The target is an extradiol ring-cleavage dioxygenase LigAB LigA subunit domain-containing protein from Chloroflexota, possibly one domain of it.

Target sequence: MSVYAIHKLLWLSEEDSEFRARLQSDPEEAMKGFAFTAEEVQALRNGDVHTLHQWGVSNFLMRVMPMHGLFGMTNETYRERIGKESPRLQV

Starting antibody Fv, numbered sequentially along each chain: VH: EVQLQQSGAEIVRSGASVKLSCAASGFNFDGFYFHWVKQRPEQGLEWIGWINMDNGNTAYAPKFQGKATMTADTSSNTAYLQLSRLTSEDTAVYFCNGLGFTLGGRLFNYWGQGTTLTVSS VL: DVLMTQTPLSLPVSLGDQASISCRSSQSNPHLDASLFLEWYLQKPGQSPKLLIYKASKRASGVPDRFSGSGSGTDFTLKISRVEAEDLGVYYCFQDLDDSSTFGGGTKLEIK

Modelled complex:
């Protein structure tokens, strides 16, 4: 629905190991309760951190995605996709 | 350590405006939100809204649209709540609640001490 | 707008008792799982609220395991297995949604 809801998903994936495991194993089911739009689901499903950043998702919180392998993200794919962002955000 | 420090008590005339503040210290990261919460004497908690410290976006409860204006100064990690056209119904304690996320110091949910506003006729 | 209804409004107990507090959400979006956003707070007299439970059932850091949350759909419960003096105060449920966040009316846990 909004950047706030995306932040909530990322926050829960960090704070709640049970939710994190669900998000890792069955991301479509884990996302259902958030009432995301189709566009938001697509961006998350594809690990499209470039689009998430353009929407205003925190780069700090997006590091959670490769850290836990969410949506198939690795450190390499994160670095590759976010690499056009501000250099200070690549730390 | 995270601290949320709110501005001091205010006594303000009916019809005037007031601006309350909440300053965060002890962390330096993005993705931080301030929520504002109202509590009238001997009453429950009412959610006013939130402000995103990264971009200044806001959301307001319908009751507070037109009454409350939230702003932020990201350079000082300070959120502000302005209340307009004050009446006796605005006499309350106002809390800020910081919701932030950090890998180094997993800040979950922190509250300021509250600011007492008294509206005099 | 979402309405959060808490019961009871007042819950007198003896120390060591079990306590149970209910919260019902009026939200009707079939695509939203309210339990993901359901929180419980305790406000002791003269203090700011403190987070106890998030995601309906997860204890926040430092919260004793005598506190437990449960529920799904629109009905949620906070339980305290053995009430201690430090648990007295007003409990609020809160649904943390991006543009329609709402507190319940509160439940005062007090000594009989």

Every structure and binding outcome here comes from computation rather than measurement.

## Trial 1

Suppose the starting design, our baseline, has glutamine in place of heavy-chain Asn57, arginine in place of heavy-chain Leu99 and asparagine in place of light-chain Asp99. Would it bind more poorly?

Prediction: Yes, more poorly, so the baseline stays. The antibody docks differently, with Gln57 hydrogen-bonding to target His53 and Asn99 resting against target Leu89. Arg99 loses leucine's faint touch on target Tyr4. No single mutation can be blamed.

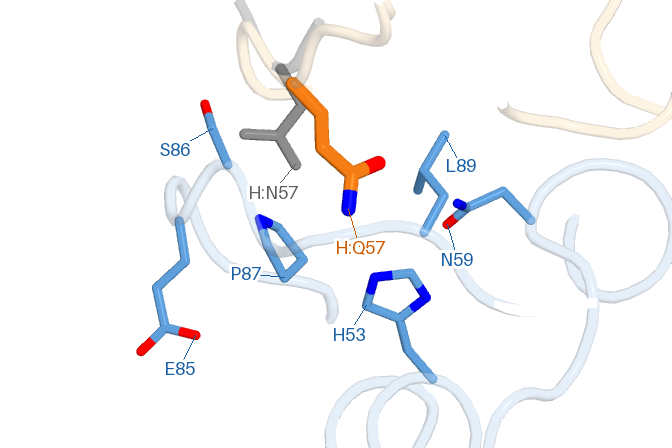
Glutamine (orange) in place of heavy-chain Asn57 (gray, overlaid on the new pose), with target residues including His53 and Asn59 in blue. Here and below, any dashes link polar atoms that lie close in one sampled model; the description keeps to bonds found in a majority of the models.

## Trial 2

Is the version with leucine in place of heavy-chain Gly31 a better binder than the baseline?

Prediction: No, a far poorer one. This CDR-H1 glycine grazes target Ser58, whereas leucine finds no lasting partner. The pose shifts, and light-chain His31 leaves target Ala35. The loop may need glycine's small size or flexibility.

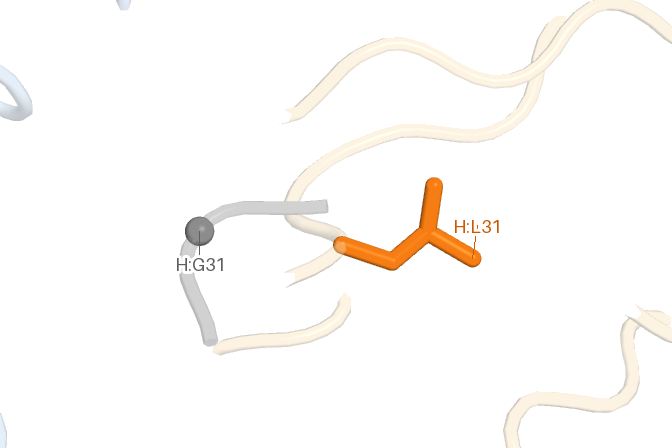
Leucine in place of heavy-chain Gly31, with the old binder overlaid on the new pose.

## Trial 3

Is the variant with arginine in place of heavy-chain Tyr33, tyrosine in place of heavy-chain Arg106 and histidine in place of light-chain Tyr54 a poorer binder?

Prediction: Yes, far poorer. In the baseline, Tyr33 lies against target Tyr4 and His7, Arg106 forms a salt bridge with target Glu15, and Tyr54 contacts target Leu12 and Glu15. The variant has no reliable pose to show which loss matters.

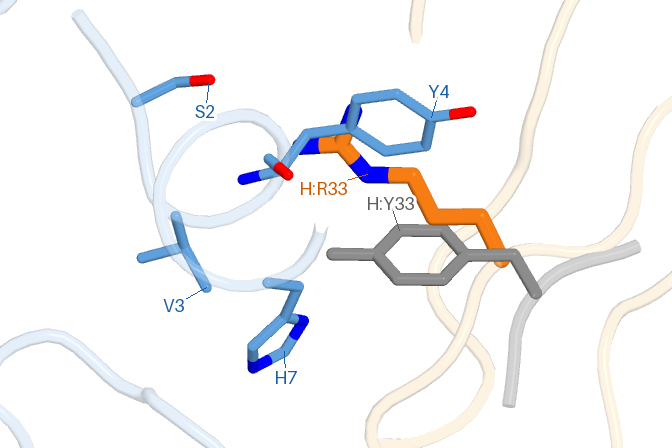
Arginine in place of heavy-chain Tyr33, overlaid on the earlier pose near target Tyr4 and His7.

## Trial 4

If the baseline acquires threonine in place of heavy-chain Arg106, which way does binding move?

Prediction: Probably nowhere. Threonine, short and uncharged, gives up the CDR-H3 salt bridge to target Glu15 and gains nothing. That bridge appears dispensable, and the baseline keeps arginine.

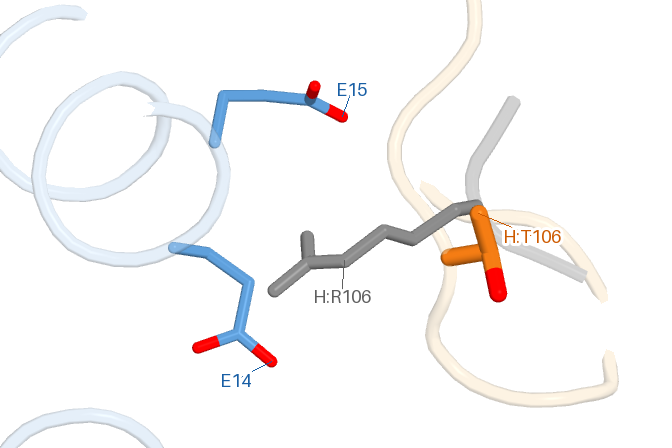
Threonine in place of heavy-chain Arg106, near target Glu14 and Glu15.

## Trial 5

Suppose aspartate stands in place of light-chain Glu39. Would binding suffer?

Prediction: Yes, it weakens. The CDR-L1 glutamate forms a salt bridge with target Lys8, which aspartate loses. The charge is the same, but a side chain one carbon shorter probably cannot reach.

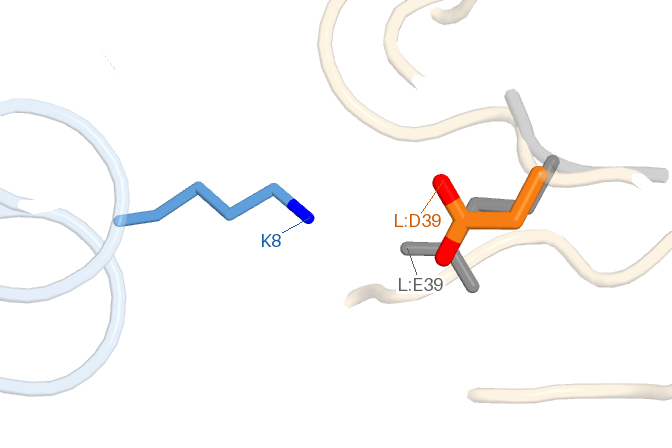
Aspartate in place of light-chain Glu39, near target Lys8.

## Trial 6

Does a heavy chain with isoleucine in place of Tyr33, tryptophan in place of His35 and asparagine in place of Arg106 make a better binder?

Prediction: No, a poorer one. Ile33 still touches target Tyr4 and His7 but cannot hydrogen-bond to His7. Trp35 keeps the hydrogen bond to Tyr4 without histidine's packing, and Asn106 loses target Glu15. A looser fit around Tyr4 and His7 may be responsible, though no mutation is isolated.

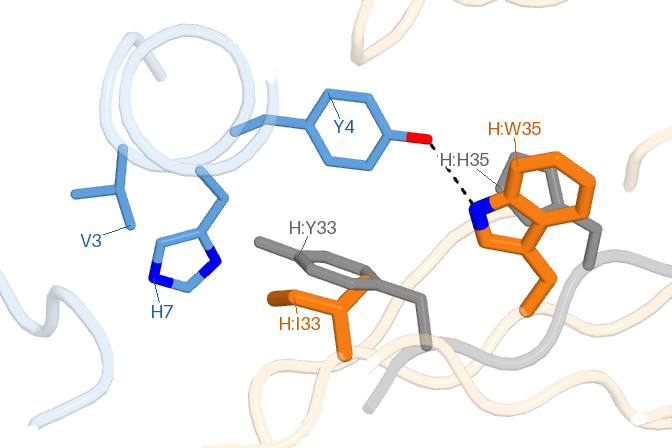
Isoleucine and tryptophan in place of heavy-chain Tyr33 and His35, near target Val3, Tyr4 and His7.

## Trial 7

Is the variant with aspartate in place of heavy-chain Tyr33 a poorer binder than the baseline?

Prediction: Yes, far poorer, with no dependable docking. A small, charged side chain presumably cannot replace a ring that covers target Tyr4 and His7 while hydrogen-bonding to the latter. This isolates Tyr33 and suggests it is an anchor.

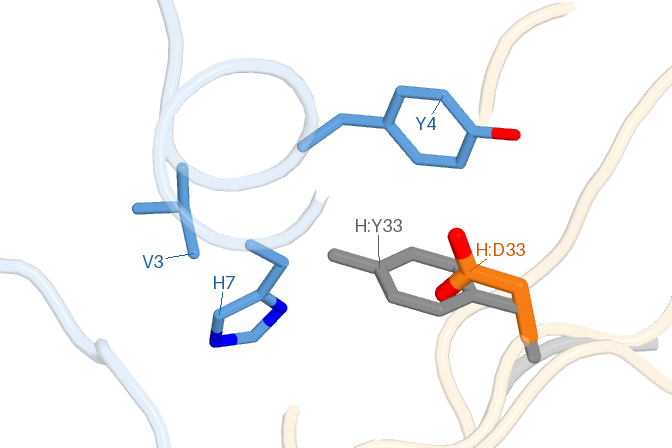
Aspartate in place of heavy-chain Tyr33, overlaid on the earlier pose near target Tyr4 and His7.

## Trial 8

With aspartate in place of heavy-chain Gly31, which direction does binding take?

Prediction: Sharply downward, most likely. Aspartate contacts target His7 and Ser58, hydrogen-bonding to the serine. But the pose shifts, costing light-chain contacts with target Gly33 and Ala35 and the Glu39 bridge to target Lys8. Leucine also fares badly here, so adding a side chain may itself be the problem.

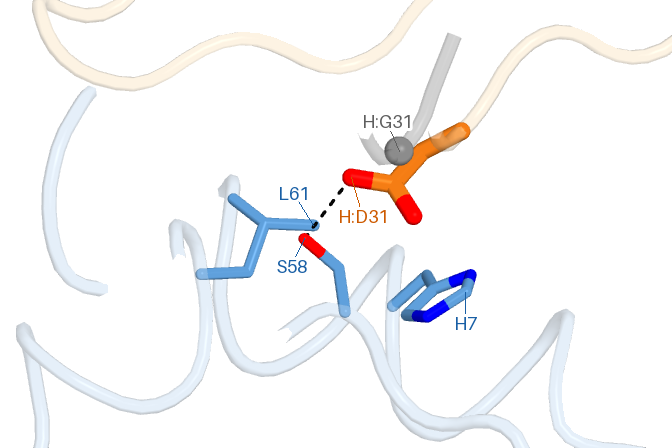
Aspartate in place of heavy-chain Gly31, near target His7, Ser58 and Leu61.

## Trial 9

Suppose threonine stands in place of light-chain Lys58. Would the antibody become a poorer binder?

Prediction: No, about as good as before. CDR-L2 loses salt bridges to target Asp16 and Glu18. In the shifted pose, new heavy-chain contacts with target Met1, Ser2 and Tyr4 may compensate. The baseline is unchanged.

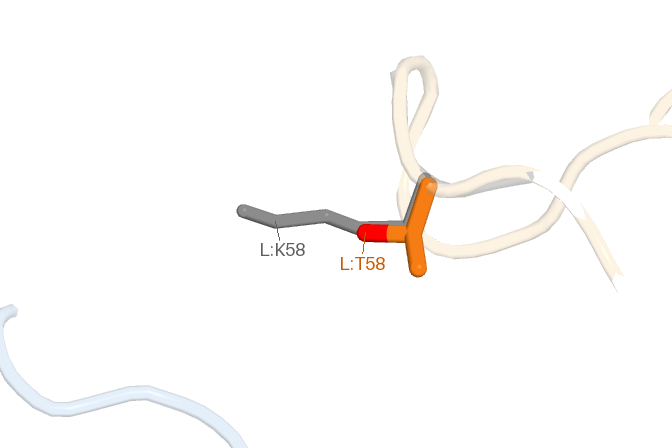
Threonine in place of light-chain Lys58, with the old binder overlaid on the new pose.

## Trial 10

Does asparagine in place of light-chain His31 give a better binder than the baseline?

Prediction: No, they are on par. Both residues rest against target Ala35 and share a backbone-to-backbone hydrogen bond with it, which needs no particular side chain. Histidine stays.

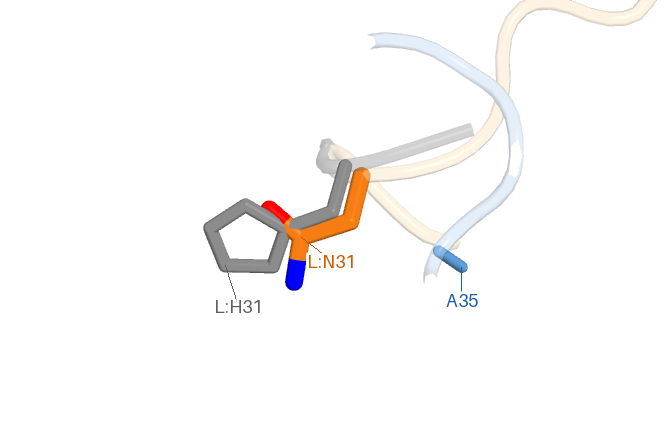
Asparagine in place of light-chain His31, beside target Ala35.

## Trial 11

Is the variant with lysine in place of heavy-chain Arg106 a poorer binder?

Prediction: No, an equivalent one, and it is not adopted. Lysine keeps the positive charge but not the bridge to target Glu15. As with threonine, that loss seems to cost little.

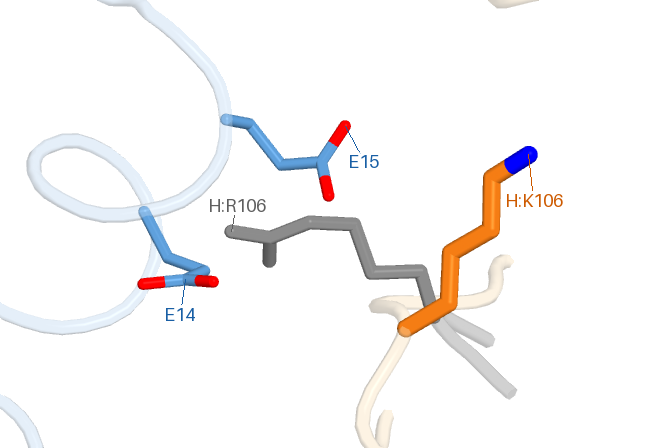
Lysine in place of heavy-chain Arg106, near target Glu14 and Glu15.

## Trial 12

If the heavy chain acquires serine in place of Asp30, methionine in place of Tyr33 and leucine in place of Phe108, where does binding go?

Prediction: Steeply downward, and the pose becomes uncertain. In the baseline, Asp30 contacts target Ser58 and Phe60, while Phe108 has no regular partner. Given trial 7, losing the Tyr33 ring is a plausible but unproven cause.

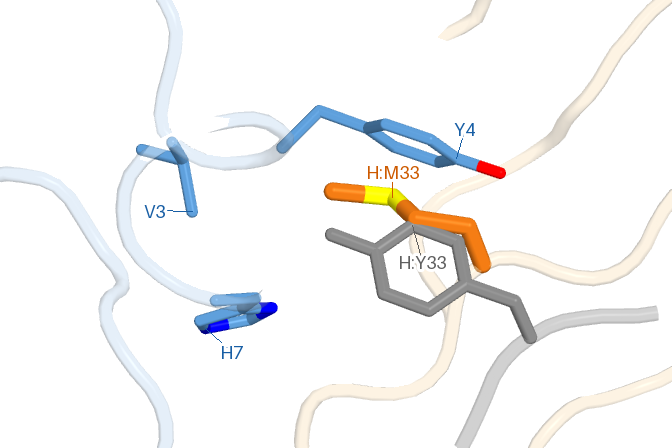
Methionine in place of heavy-chain Tyr33, near target Val3, Tyr4 and His7.

## Trial 13

Suppose leucine stands in place of heavy-chain Asp30. Would binding weaken?

Prediction: No, it holds about level. Leucine drops the hydrogen bond to target Ser58 but stays against target Phe60, a suitable neighbor for a nonpolar side chain. The hydrogen bond appears optional, though the baseline retains aspartate.

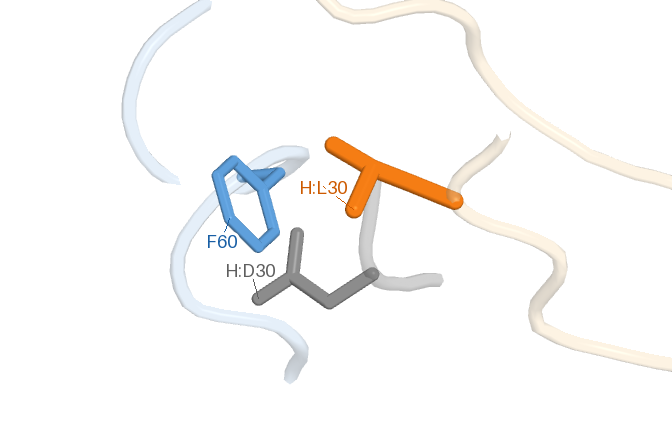
Leucine in place of heavy-chain Asp30 near target Phe60, with the old binder overlaid on the new pose.

## Trial 14

Is the version with glutamine in place of heavy-chain Asp30, tyrosine in place of light-chain Leu32 and arginine in place of light-chain Lys55 a better binder?

Prediction: No, a poorer one. Gln30 keeps target Phe60 but loses Ser58, and Tyr32 adds target Phe34 to its Ala35 contact. Arg55 retains target Leu12 and Asp16, but leaves Phe19 and approaches target Arg22. Repulsion between the arginines may contribute, though the mutations cannot be separated.

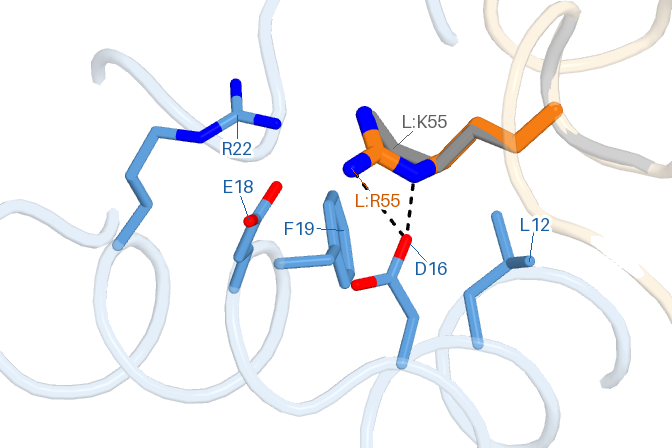
Arginine in place of light-chain Lys55, near target Leu12, Asp16, Phe19 and Arg22.

## Trial 15

Is the variant with leucine in place of light-chain Tyr54 a poorer binder than the baseline?

Prediction: No, a comparable one. The framework tyrosine lies against target Leu12 and Glu15 and hydrogen-bonds to the Glu15 backbone, while leucine only brushes them. Light-chain Lys58 also loses its salt bridges. This edge seems forgiving, and tyrosine stays.

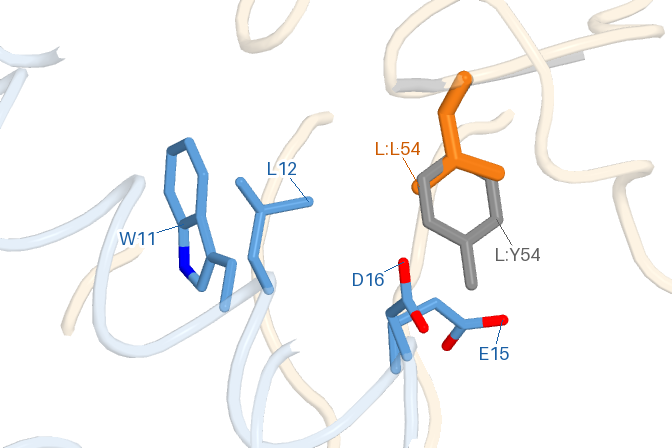
Leucine in place of light-chain Tyr54, near target Trp11, Leu12, Glu15 and Asp16.

## Trial 16

If the baseline takes glutamate in place of light-chain Asp96, which way does binding move?

Prediction: Far downward, leaving no trustworthy pose. This CDR-L3 aspartate packs against and hydrogen-bonds to target Tyr4 while forming a salt bridge with target Lys8. An extra carbon probably misplaces the carboxylate for that double role.

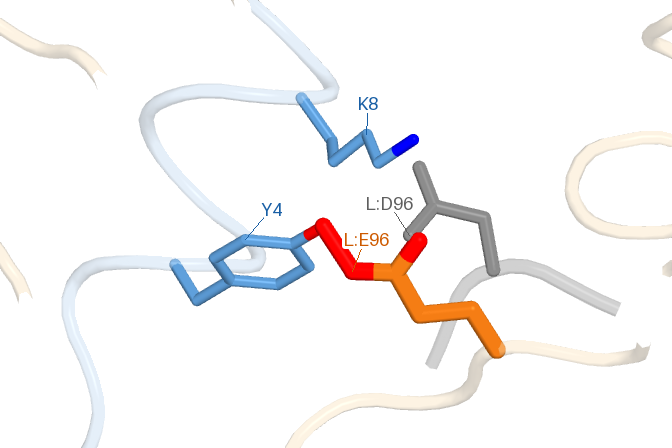
Glutamate in place of light-chain Asp96, near target Tyr4 and Lys8.

## Trial 17

Suppose there is isoleucine in place of heavy-chain Phe34, glutamine in place of heavy-chain Asn57 and asparagine in place of light-chain Asp33. Would the antibody bind more poorly?

Prediction: No, better, and this becomes the baseline. Position 34 has no lasting target contact either way. Gln57 gains a hydrogen bond to the backbone of target Trp55, and Asn33 keeps the backbone bond to target Gly33 but not the packing.

The pose shifts, bringing heavy-chain Leu99 and Phe101 against target Tyr4 while some CDR-L1 contacts lapse. Fuller enclosure of Tyr4 may help, but no mutation earns individual credit; Gln57 also appears in the poorer variant of trial 1.

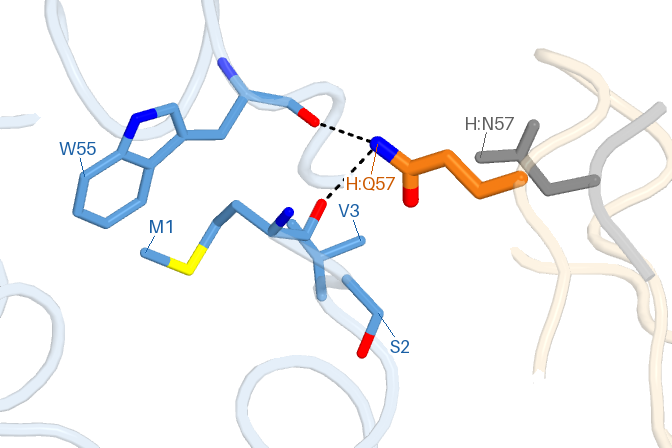
Glutamine in place of heavy-chain Asn57, near target Met1, Ser2, Val3 and Trp55.

## Trial 18

Is the version with isoleucine in place of heavy-chain Arg106 a better binder than this new baseline?

Prediction: Yes, and it is carried forward. Both residues hydrogen-bond to target Trp11 through their backbone, so the local contact does not explain the gain. Elsewhere, heavy-chain Phe29 meets target Phe60 and light-chain Phe37 meets Trp11, while heavy-chain Gln57 releases target Trp55. Isoleucine may help indirectly by settling CDR-H3. Threonine and lysine, both neutral in outcome, were tried on the earlier baseline.

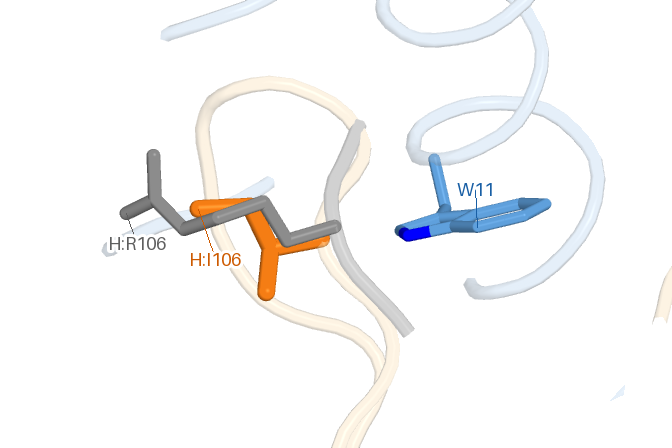
Isoleucine in place of heavy-chain Arg106, beside target Trp11.

## What the target wants

The best design carries heavy-chain Ile34, Gln57 and Ile106 and light-chain Asn33, and is predicted to bind far better than the start.

Final sequence: VH: EVQLQQSGAEIVRSGASVKLSCAASGFNFDGFYIHWVKQRPEQGLEWIGWINMDNGQTAYAPKFQGKATMTADTSSNTAYLQLSRLTSEDTAVYFCNGLGFTLGGILFNYWGQGTTLTVSS VL: DVLMTQTPLSLPVSLGDQASISCRSSQSNPHLNASLFLEWYLQKPGQSPKLLIYKASKRASGVPDRFSGSGSGTDFTLKISRVEAEDLGVYYCFQDLDDSSTFGGGTKLEIK

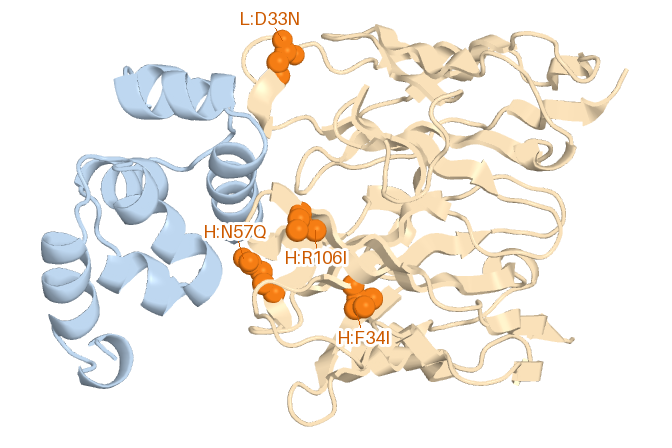
The final complex, with the target pale blue, the binder pale orange and the changed side chains as orange spheres.

The predictions favor a close fit around the target helix bearing Tyr4, His7, Lys8 and Trp11. Heavy-chain Tyr33 supplies a hydrogen-bonding ring for Tyr4 and His7, and heavy-chain His35, Trp50, Leu99 and Phe101 further surround Tyr4. Light-chain Asp96 supplies a short acid for Tyr4 and Lys8. Nonpolar side chains cover target Trp11 (heavy-chain Phe101 and Leu107, light-chain Phe37) and target Phe60 (heavy-chain Phe29 and Leu103).

The predictions also favor keeping heavy-chain Gly31, and they disfavor lengthening light-chain Asp96, shortening light-chain Glu39 or trading heavy-chain Tyr33 for aspartate. Arginine at light-chain 55, close to target Arg22, is suspect. Heavy-chain 30 and light-chain 31, 54 and 58 look tolerant. Heavy-chain 106 needs no positive charge, and in the final setting the predictions prefer isoleucine there.